# Reading the interface between a minibinder and an IS30-like domain

The target is the Transposase IS30-like HTH domain-containing protein from Mycoplasmopsis agassizii: MIFLCQNNNYKFKNLLNIFYNIFTMAHKQLSDNGRFLIDKFLKEGKTITEIAILTNRDKSSISREIKTNSTEDGYDYLKAIELTKVRRASHKLNYMKKYDEFIRLFPKNYQKHYHGVKPTIKLMKSEYPNLVIPHWRVVYLLIDNGTWVLTPEGKLITPLQKNV

The starting design is an 81-residue minibinder: SLAPMMIAFFQEMLASPDVSEEERAIVRELIERLNAVLQRYKEEGIPLPGPFEIHVTDEEYREIKKYMEMLMAVMDRNLNQ

A model of the two together, with the target as the first chain:
């Protein structure tokens, strides 16, 4: 007897990816709505403690958000969103410029199944003594932000170069 | 809300004979966490969000995201045999 539904697990994997993408995007949108609520409650005269309770967030997180993302004119949620985007883009660009040689060389020396990030950095410090090498936490940030693509074989490869 | 849609999907996975026990264990954790979100809505008086919306705390987000990523990794391993 032949079963016609032999690739149900492939279908489930595809649907899981769709739900994962929707779930992560839905949470990002809630984060932007959180900034809107901070702006609204500040205009209503709420204290930072009151805002933390009303938004179900830590008081320190509210305080840091207001301190970091206010301008001379005070806190405005649209400006806060834009400042955050610009800051994130600037950090990425600075890492790409500062570590451009390291970024090209790291995949040649990295194999997930045989070496971790820290042992690979140790080897590269020895092999390339004049190379500007970042702290291991920056290497994980570069992996997480899509600088390289991890293959199933445990190798890193550089994605296609984009013009922008 | 996105939560009931995700729960229905994960319940369909549990009903399939093609899903491994390792995958089932992760799916049960996901269903449990998503039901806890819906229970929190009831307890806090939060109206159910729109069809593709979900309102989760940062802790709920991290846990659900973690288990979804674990499930993706296990399924990738099983599909690459």
């Amino acid at each position: 007897m032949i079963f016609l539904c032999q690739n149900n697990n492939y279908k489930f994997k595809n649907l899981l990816n769709i739900f994962y993408n929707i779930f992560t995007m839905a949470h990002k949108q809630l984060s932007d709505n959180g900034r809107f609520l901070i702006d609204k409650f500040l205009k209503e005269g709420k204290t930072i403690t009151e805002i933390a309770i009303l938004t179900n967030r830590d008081k320190s997180s509210i305080s840091r958000e207001i301190k970091t993302n206010s301008t001379e004119d005070g806190y405005d949620y649209l400006k806060a969103i834009e400042l955050t985007k610009v800051r994130r883009a600037s950090h990425k660009l600075n890492y790409m410029k500062k570590y451009d040689e390291f970024i090209r060389l790291f995949p040649k020396n990295y194999q997930k199944h045989y070496h971790g990030v820290k042992p690979t950095i140790k080897l590269m410090k020895s092999e390339y003594p004049n190379l500007v090498i970042p702290h291991w936490r920056v290497v994980y940030l570069l992996i997480d932000n899509g600088t390289w693509v991890l293959t199933p074989e445990g190798k890193l490869i550089t994605p296609l170069q984009k013009n922008v | 809300s996105l939560a009931p849609m995700m729960i229905a999907f994960f319940q369909e996975m549990l009903a399939s004979p093609d899903v491994s026990e390792e995958e089932r264990a992760i799916v049960r954790e996901l269903i449990e966490r998503l039901n806890a979100v819906l229970q929190r809505y009831k307890e806090e008086g939060i109206p159910l969000p729109g069809p593709f919306e979900i309102h989760v705390t940062d802790e709920e987000y991290r846990e659900i995201k973690k288990y979804m990523e674990m499930l993706m990794a296990v399924m990738d391993r099983n599909l690459n045999q």

The site centers on a helical stretch of the target, where Phe12, Leu16, Phe19, Tyr20 and Phe23 form a greasy face. The binder covers it with its first and third helices, and binder Asp76 forms a salt bridge with target Lys13.

All structures and binding effects here are computed and would need testing at the bench. Each variant is built on the best design so far, and its swaps are kept only if it is predicted to do better.

## Variant 1

The swap is asparagine 80 to glutamine, near the binder's C-terminus, where Asn80 has no lasting contact with the target. Our calculations indicate that it is roughly neutral for complex formation. The binder settles differently, but the longer amide also finds no partner.

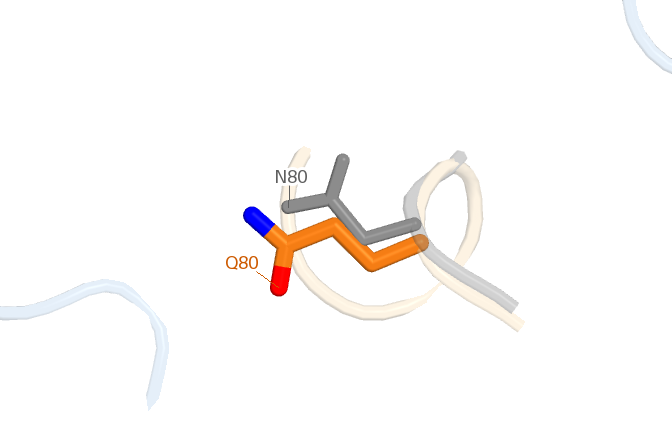
Asparagine 80 to glutamine, with the old side chain gray and the new one orange; target residues, blue in these close-ups, are too distant to appear. Dashes in these pictures mark polar contacts in a single prediction; only those that persist from model to model count as bonds in the text.

## Variant 2

Aspartate 18 to serine alters a binder loop whose backbone hydrogen-bonds to target Asn9. The modeled complex suggests little change in binding. Ser18 keeps that bond, adds another to Asn9 and touches target Cys5, while binder His55 leaves target Leu30. These changes may offset one another.

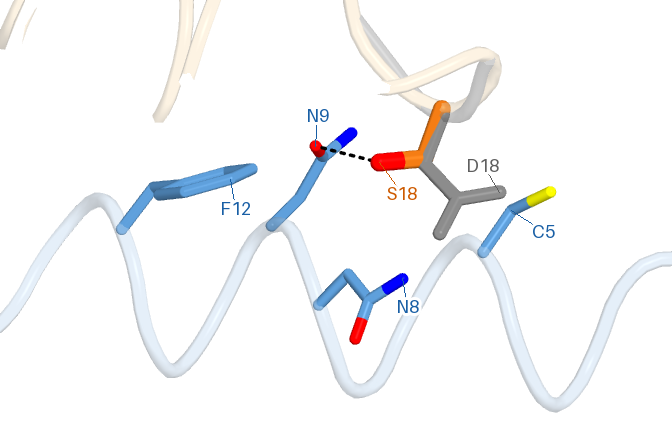
Aspartate 18 to serine, beside target Cys5, Asn8, Asn9 and Phe12.

## Variant 3

This variant combines valine 37 to isoleucine, histidine 55 to asparagine and glutamate 69 to arginine. Val37, in helix 2, has no regular target contact, loop residue His55 rests on target Leu30, and Glu69, in helix 3, lies against and hydrogen-bonds to target Tyr20.

Predicted affinity stays about the same. Ile37 remains unengaged, and Asn55 only grazes target Leu30 and Asn56. Arg69 preserves the Tyr20 interactions, which apparently can be made with either charge.

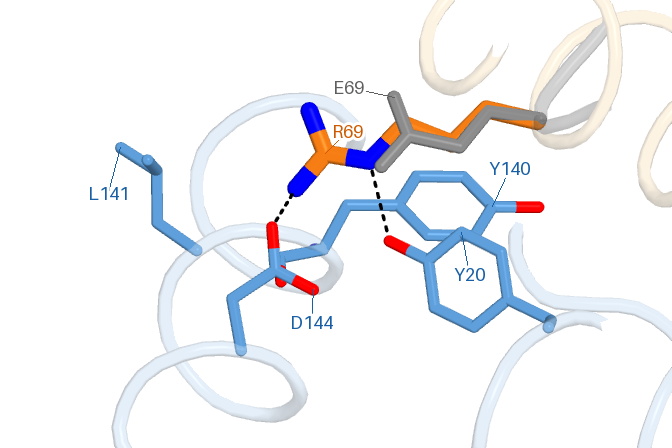
Glutamate 69 to arginine, with target Tyr20, Tyr140, Leu141 and Asp144.

## Variant 4

The swaps are phenylalanine 9 to histidine, tyrosine 61 to arginine and methionine 75 to histidine. In helix 1, Phe9 nestles among target Phe12, Leu15, Leu16 and Phe19. In helix 3, Tyr61 covers target Phe23, Thr24 and His27, and Met75 meets target Phe12 and Lys13.

The computed consequence is no clear difference. His9 loses Leu16 and Arg61 loses His27, but Arg61 and His75 hydrogen-bond to the target backbone at Thr24 and Asn9, respectively. Binder Glu12 also pairs with target Lys11. New polar bonds may compensate for lost packing.

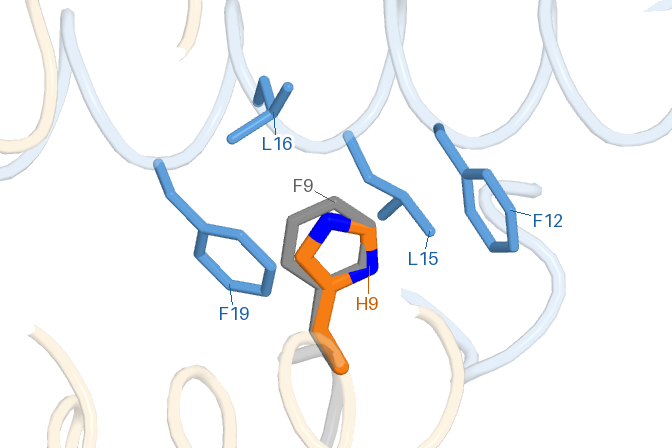
Phenylalanine 9 to histidine, among target Phe12, Leu15, Leu16 and Phe19.

## Variant 5

Aspartate 58 to leucine changes a helix 3 residue that brushes target His27 and Arg57. Our calculations indicate that this disfavors complex formation. The binder moves, and Leu58 only skims target Ile53. An acid may suit those basic neighbors better, though such faint contacts explain little.

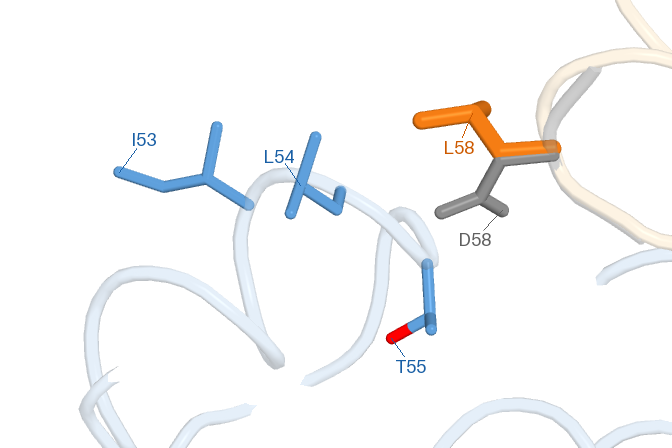
Aspartate 58 to leucine, near target Ile53, Leu54 and Thr55.

## Variant 6

Tyrosine 61 to phenylalanine removes the hydroxyl from the binder ring lying over target Phe23, Thr24 and His27. The modeled complex suggests essentially unchanged binding. Phe61 touches the same residues, so the hydroxyl seems dispensable.

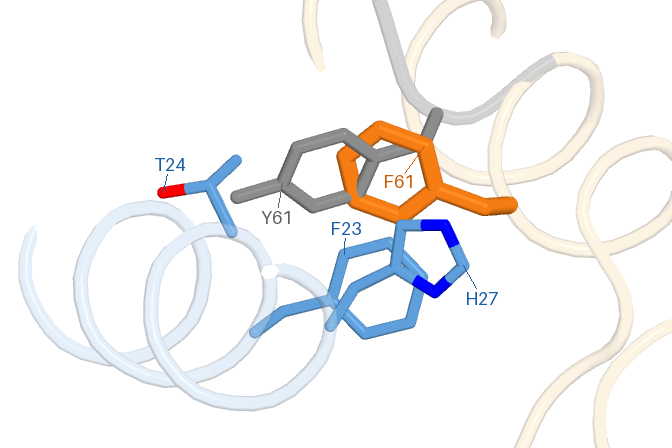
Tyrosine 61 to phenylalanine, against target Phe23, Thr24 and His27.

## Variant 7

Here the swaps are glutamate 12 to tyrosine, tyrosine 61 to leucine and methionine 72 to leucine. Glu12, in helix 1, touches target Phe12, and Tyr61 covers target Phe23, Thr24 and His27. Met72, in helix 3, spans target Lys13, Leu16, Asn17 and Tyr20.

Predicted affinity goes down. Tyr12 still meets Phe12, but Leu61 loses Thr24 and Leu72 retains only Leu16. Thinner packing is a plausible cause, though no single swap can be blamed.

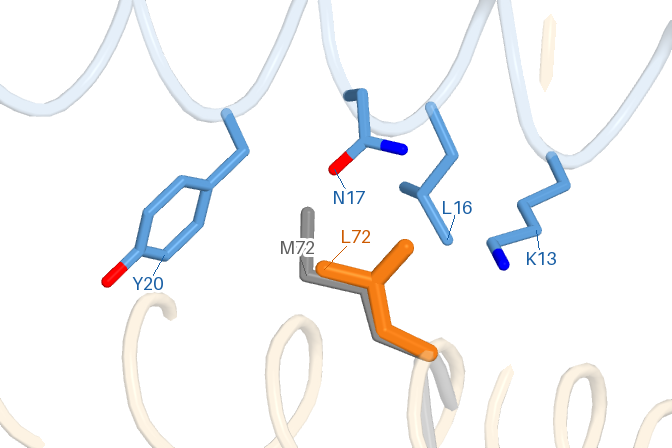
Methionine 72 to leucine, with target Lys13, Leu16, Asn17 and Tyr20.

## Variant 8

Glutamate 69 to aspartate shortens the binder acid that leans on and hydrogen-bonds to target Tyr20. The computed effect on binding is negligible. Asp69 keeps the bond without the packing, and binder Lys65 now also bonds to Tyr20, perhaps making up the difference.

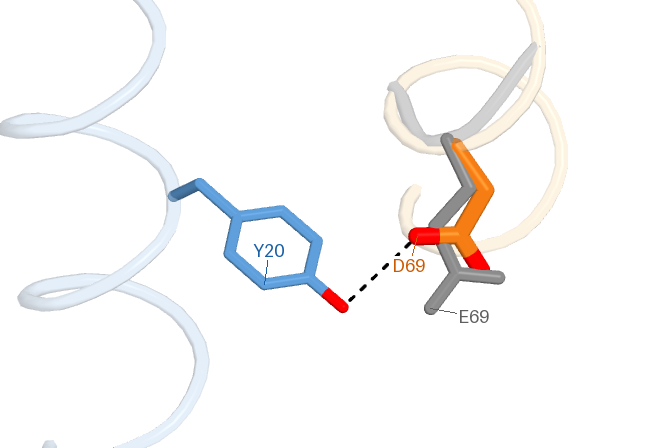
Glutamate 69 to aspartate, beside target Tyr20.

## Variant 9

Methionine 72 to leucine now comes alone, replacing the side chain that spans target Lys13, Leu16, Asn17 and Tyr20. Our calculations indicate a roughly neutral effect. Leu72 again holds only Leu16, while binder Val56 gains contact with target Phe23. The loss in variant 7 therefore probably involves its other swaps, alone or combined with this one.

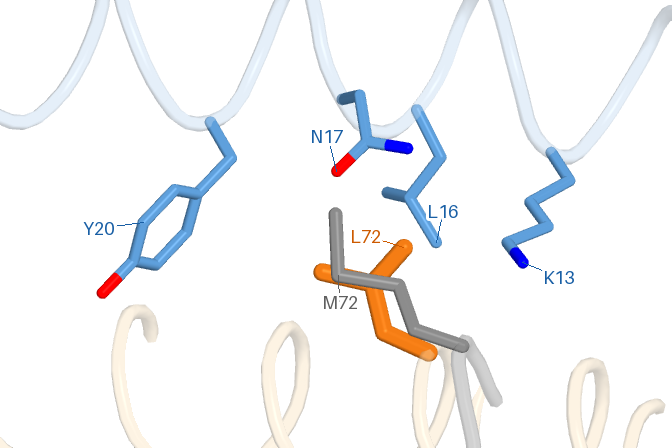
Methionine 72 to leucine, facing target Lys13, Leu16, Asn17 and Tyr20.

## Variant 10

This variant joins arginine 24 to lysine, phenylalanine 52 to glycine and valine 56 to alanine. Arg24, in helix 2, has no persistent target contact. In the binder loop before helix 3, Phe52 grazes target Ile22 and Ala26, and Val56 grazes target Phe23, His27 and Leu30.

The modeled complex suggests that binding hardly changes. Lys24 stays unengaged, Gly52 makes only faint contacts, and the Ala56 backbone hydrogen-bonds to His27. The old side chains probably contribute little to the interface.

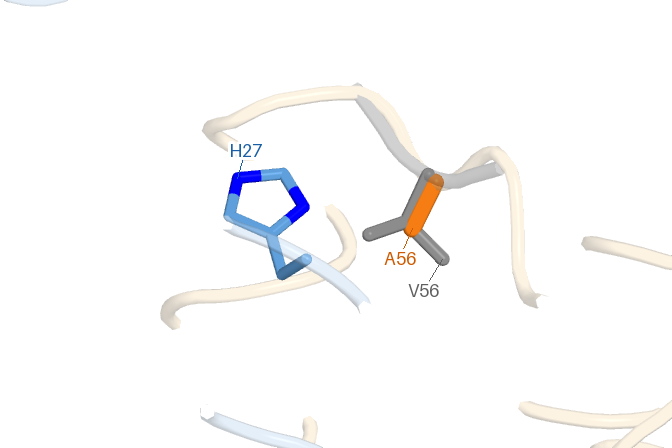
Valine 56 to alanine, next to target His27.

## Variant 11

Lysine 65 to tyrosine replaces a helix 3 residue lying along target Tyr20 and Thr24. Predicted affinity falls. The variant cannot be placed reliably on the target, so its contacts are unknown. A rigid ring might fit poorly where flexible lysine sits, but that is conjecture.

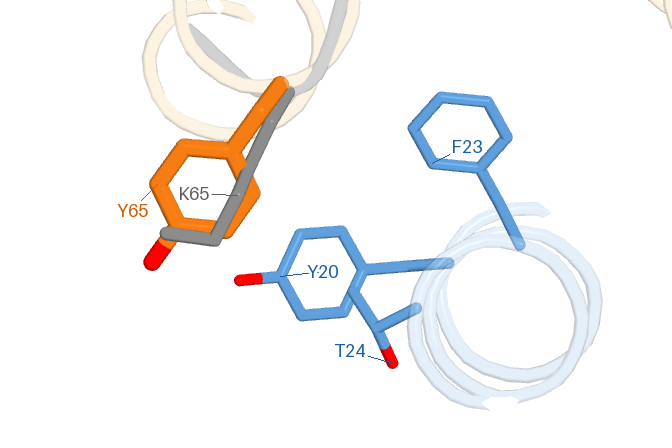
Lysine 65 to tyrosine, overlaid on the earlier complex near target Tyr20, Phe23 and Thr24.

## Variant 12

The swaps are glutamate 69 to arginine, alanine 73 to glutamate and asparagine 80 to glutamine. Glu69 engages target Tyr20, while Ala73, a helical turn away, and Asn80 have no regular partners.

The computed consequence is a gain, making this the best design so far. Arg69 keeps Tyr20, lies against target Tyr140 and forms a salt bridge with target Asp144. Glu73 hydrogen-bonds to Tyr140, and Gln80 touches target His115. Reaching this second patch likely explains the gain. Arg69 and Gln80 appeared in neutral variants, which hints at Glu73 or cooperation among the swaps, but none isolates Glu73.

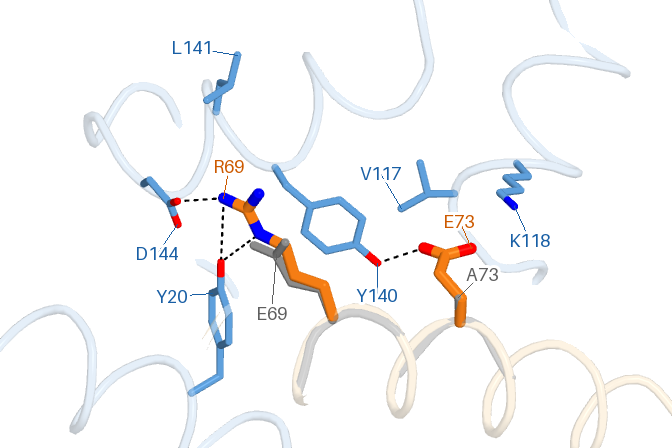
Glutamate 69 to arginine and alanine 73 to glutamate, with target Tyr20, Val117, Lys118, Tyr140 and Asp144.

## Variant 13

Valine 56 to isoleucine enlarges the binder loop residue that just reaches target Phe23 and His27. Our calculations indicate that this favors complex formation, and the swap is kept. Ile56 sits properly against Phe23, so the extra carbon probably fills a gap beside the ring. Binder Glu73 also gains a hydrogen bond to the backbone of target Lys118.

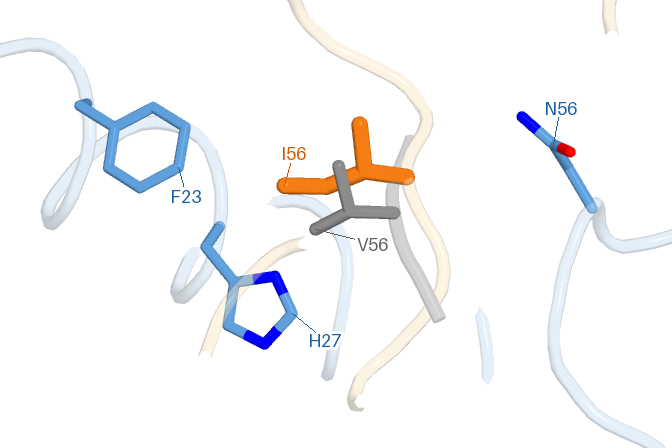
Valine 56 to isoleucine, with target Phe23, His27 and Asn56.

## Variant 14

Isoleucine 64 to valine trims a helix 3 residue resting on target Phe23. The modeled complex suggests tighter binding, so this swap is carried forward. Val64 keeps the contact, and binder Lys65 now meets Phe23 too. The smaller side chain may let its neighbors settle around the ring.

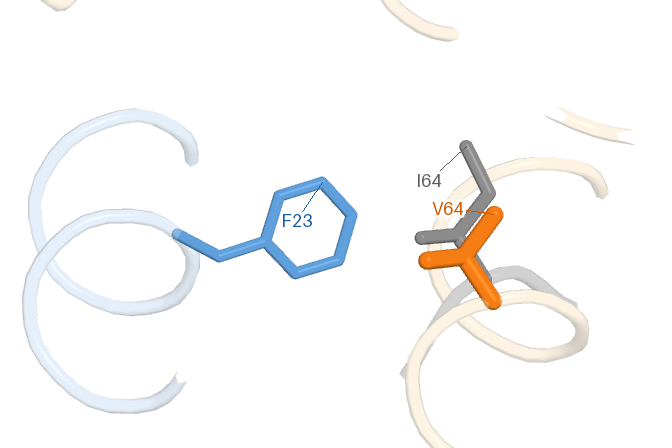
Isoleucine 64 to valine, against target Phe23.

## Variant 15

Glutamate 73 to phenylalanine replaces a binder acid that lies against target Val117 and Tyr140 and hydrogen-bonds to Tyr140 and the backbone of Val117 and Lys118.

Predicted affinity drops sharply, and the swap is discarded. Phe73 instead touches target Tyr110, Ile143 and Leu156. The binder repositions, with Lys65 and Arg69 losing their hydrogen bonds to target Thr24 and Tyr20. The ring cannot replace the carboxylate's bonds, which probably help anchor helix 3.

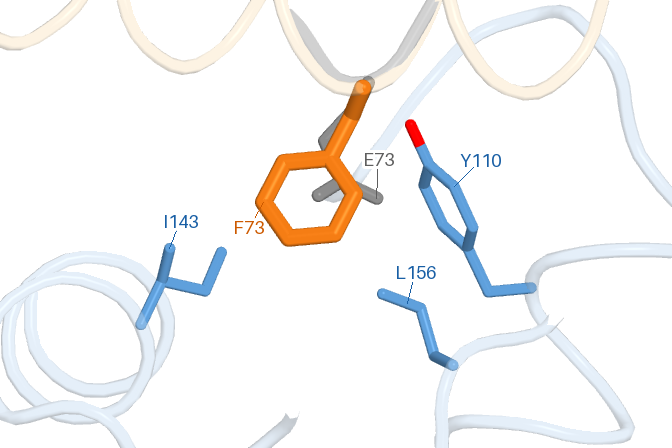
Glutamate 73 to phenylalanine, near target Tyr110, Ile143 and Leu156.

## What this target wants

The best design overall is variant 14, carrying Ile56, Val64, Arg69, Glu73 and Gln80: SLAPMMIAFFQEMLASPDVSEEERAIVRELIERLNAVLQRYKEEGIPLPGPFEIHITDEEYREVKKYMRMLMEVMDRNLQQ

Its interface is modeled with confidence, and it is predicted to bind far better than the starting design.

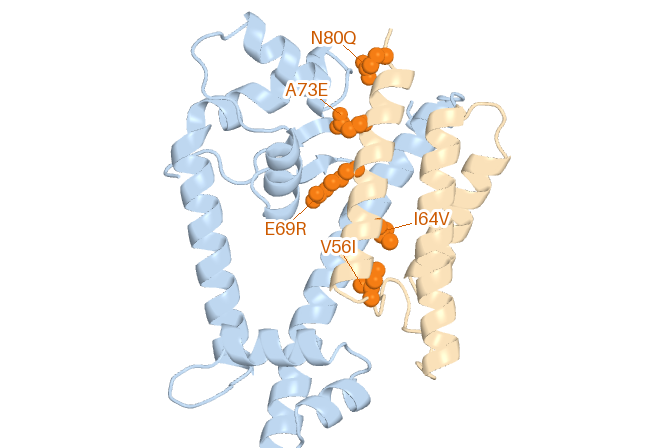
The final complex, with the target pale blue, the binder pale orange and side chains that differ from the start as orange spheres.

The predictions favor nonpolar cover for the target's face from Phe12 to Phe23, supplied by binder Leu2, Met6, Phe9, Met68, Met72 and Met75. Around target Phe23, fit seems to matter more than bulk: isoleucine is favored at binder position 56 and valine at 64, while tyrosine or phenylalanine serves at 61.

Beside that face, they favor polar partners along helix 3. Binder Glu73 bonds to target Tyr140 and the Val117–Lys118 backbone, Arg69 and Lys65 pair with target Asp144, and Asp76 pairs with target Lys13. The swaps they warn against are leucine at 58, tyrosine at 65, the combination of Tyr12, Leu61 and Leu72, and above all phenylalanine in place of Glu73.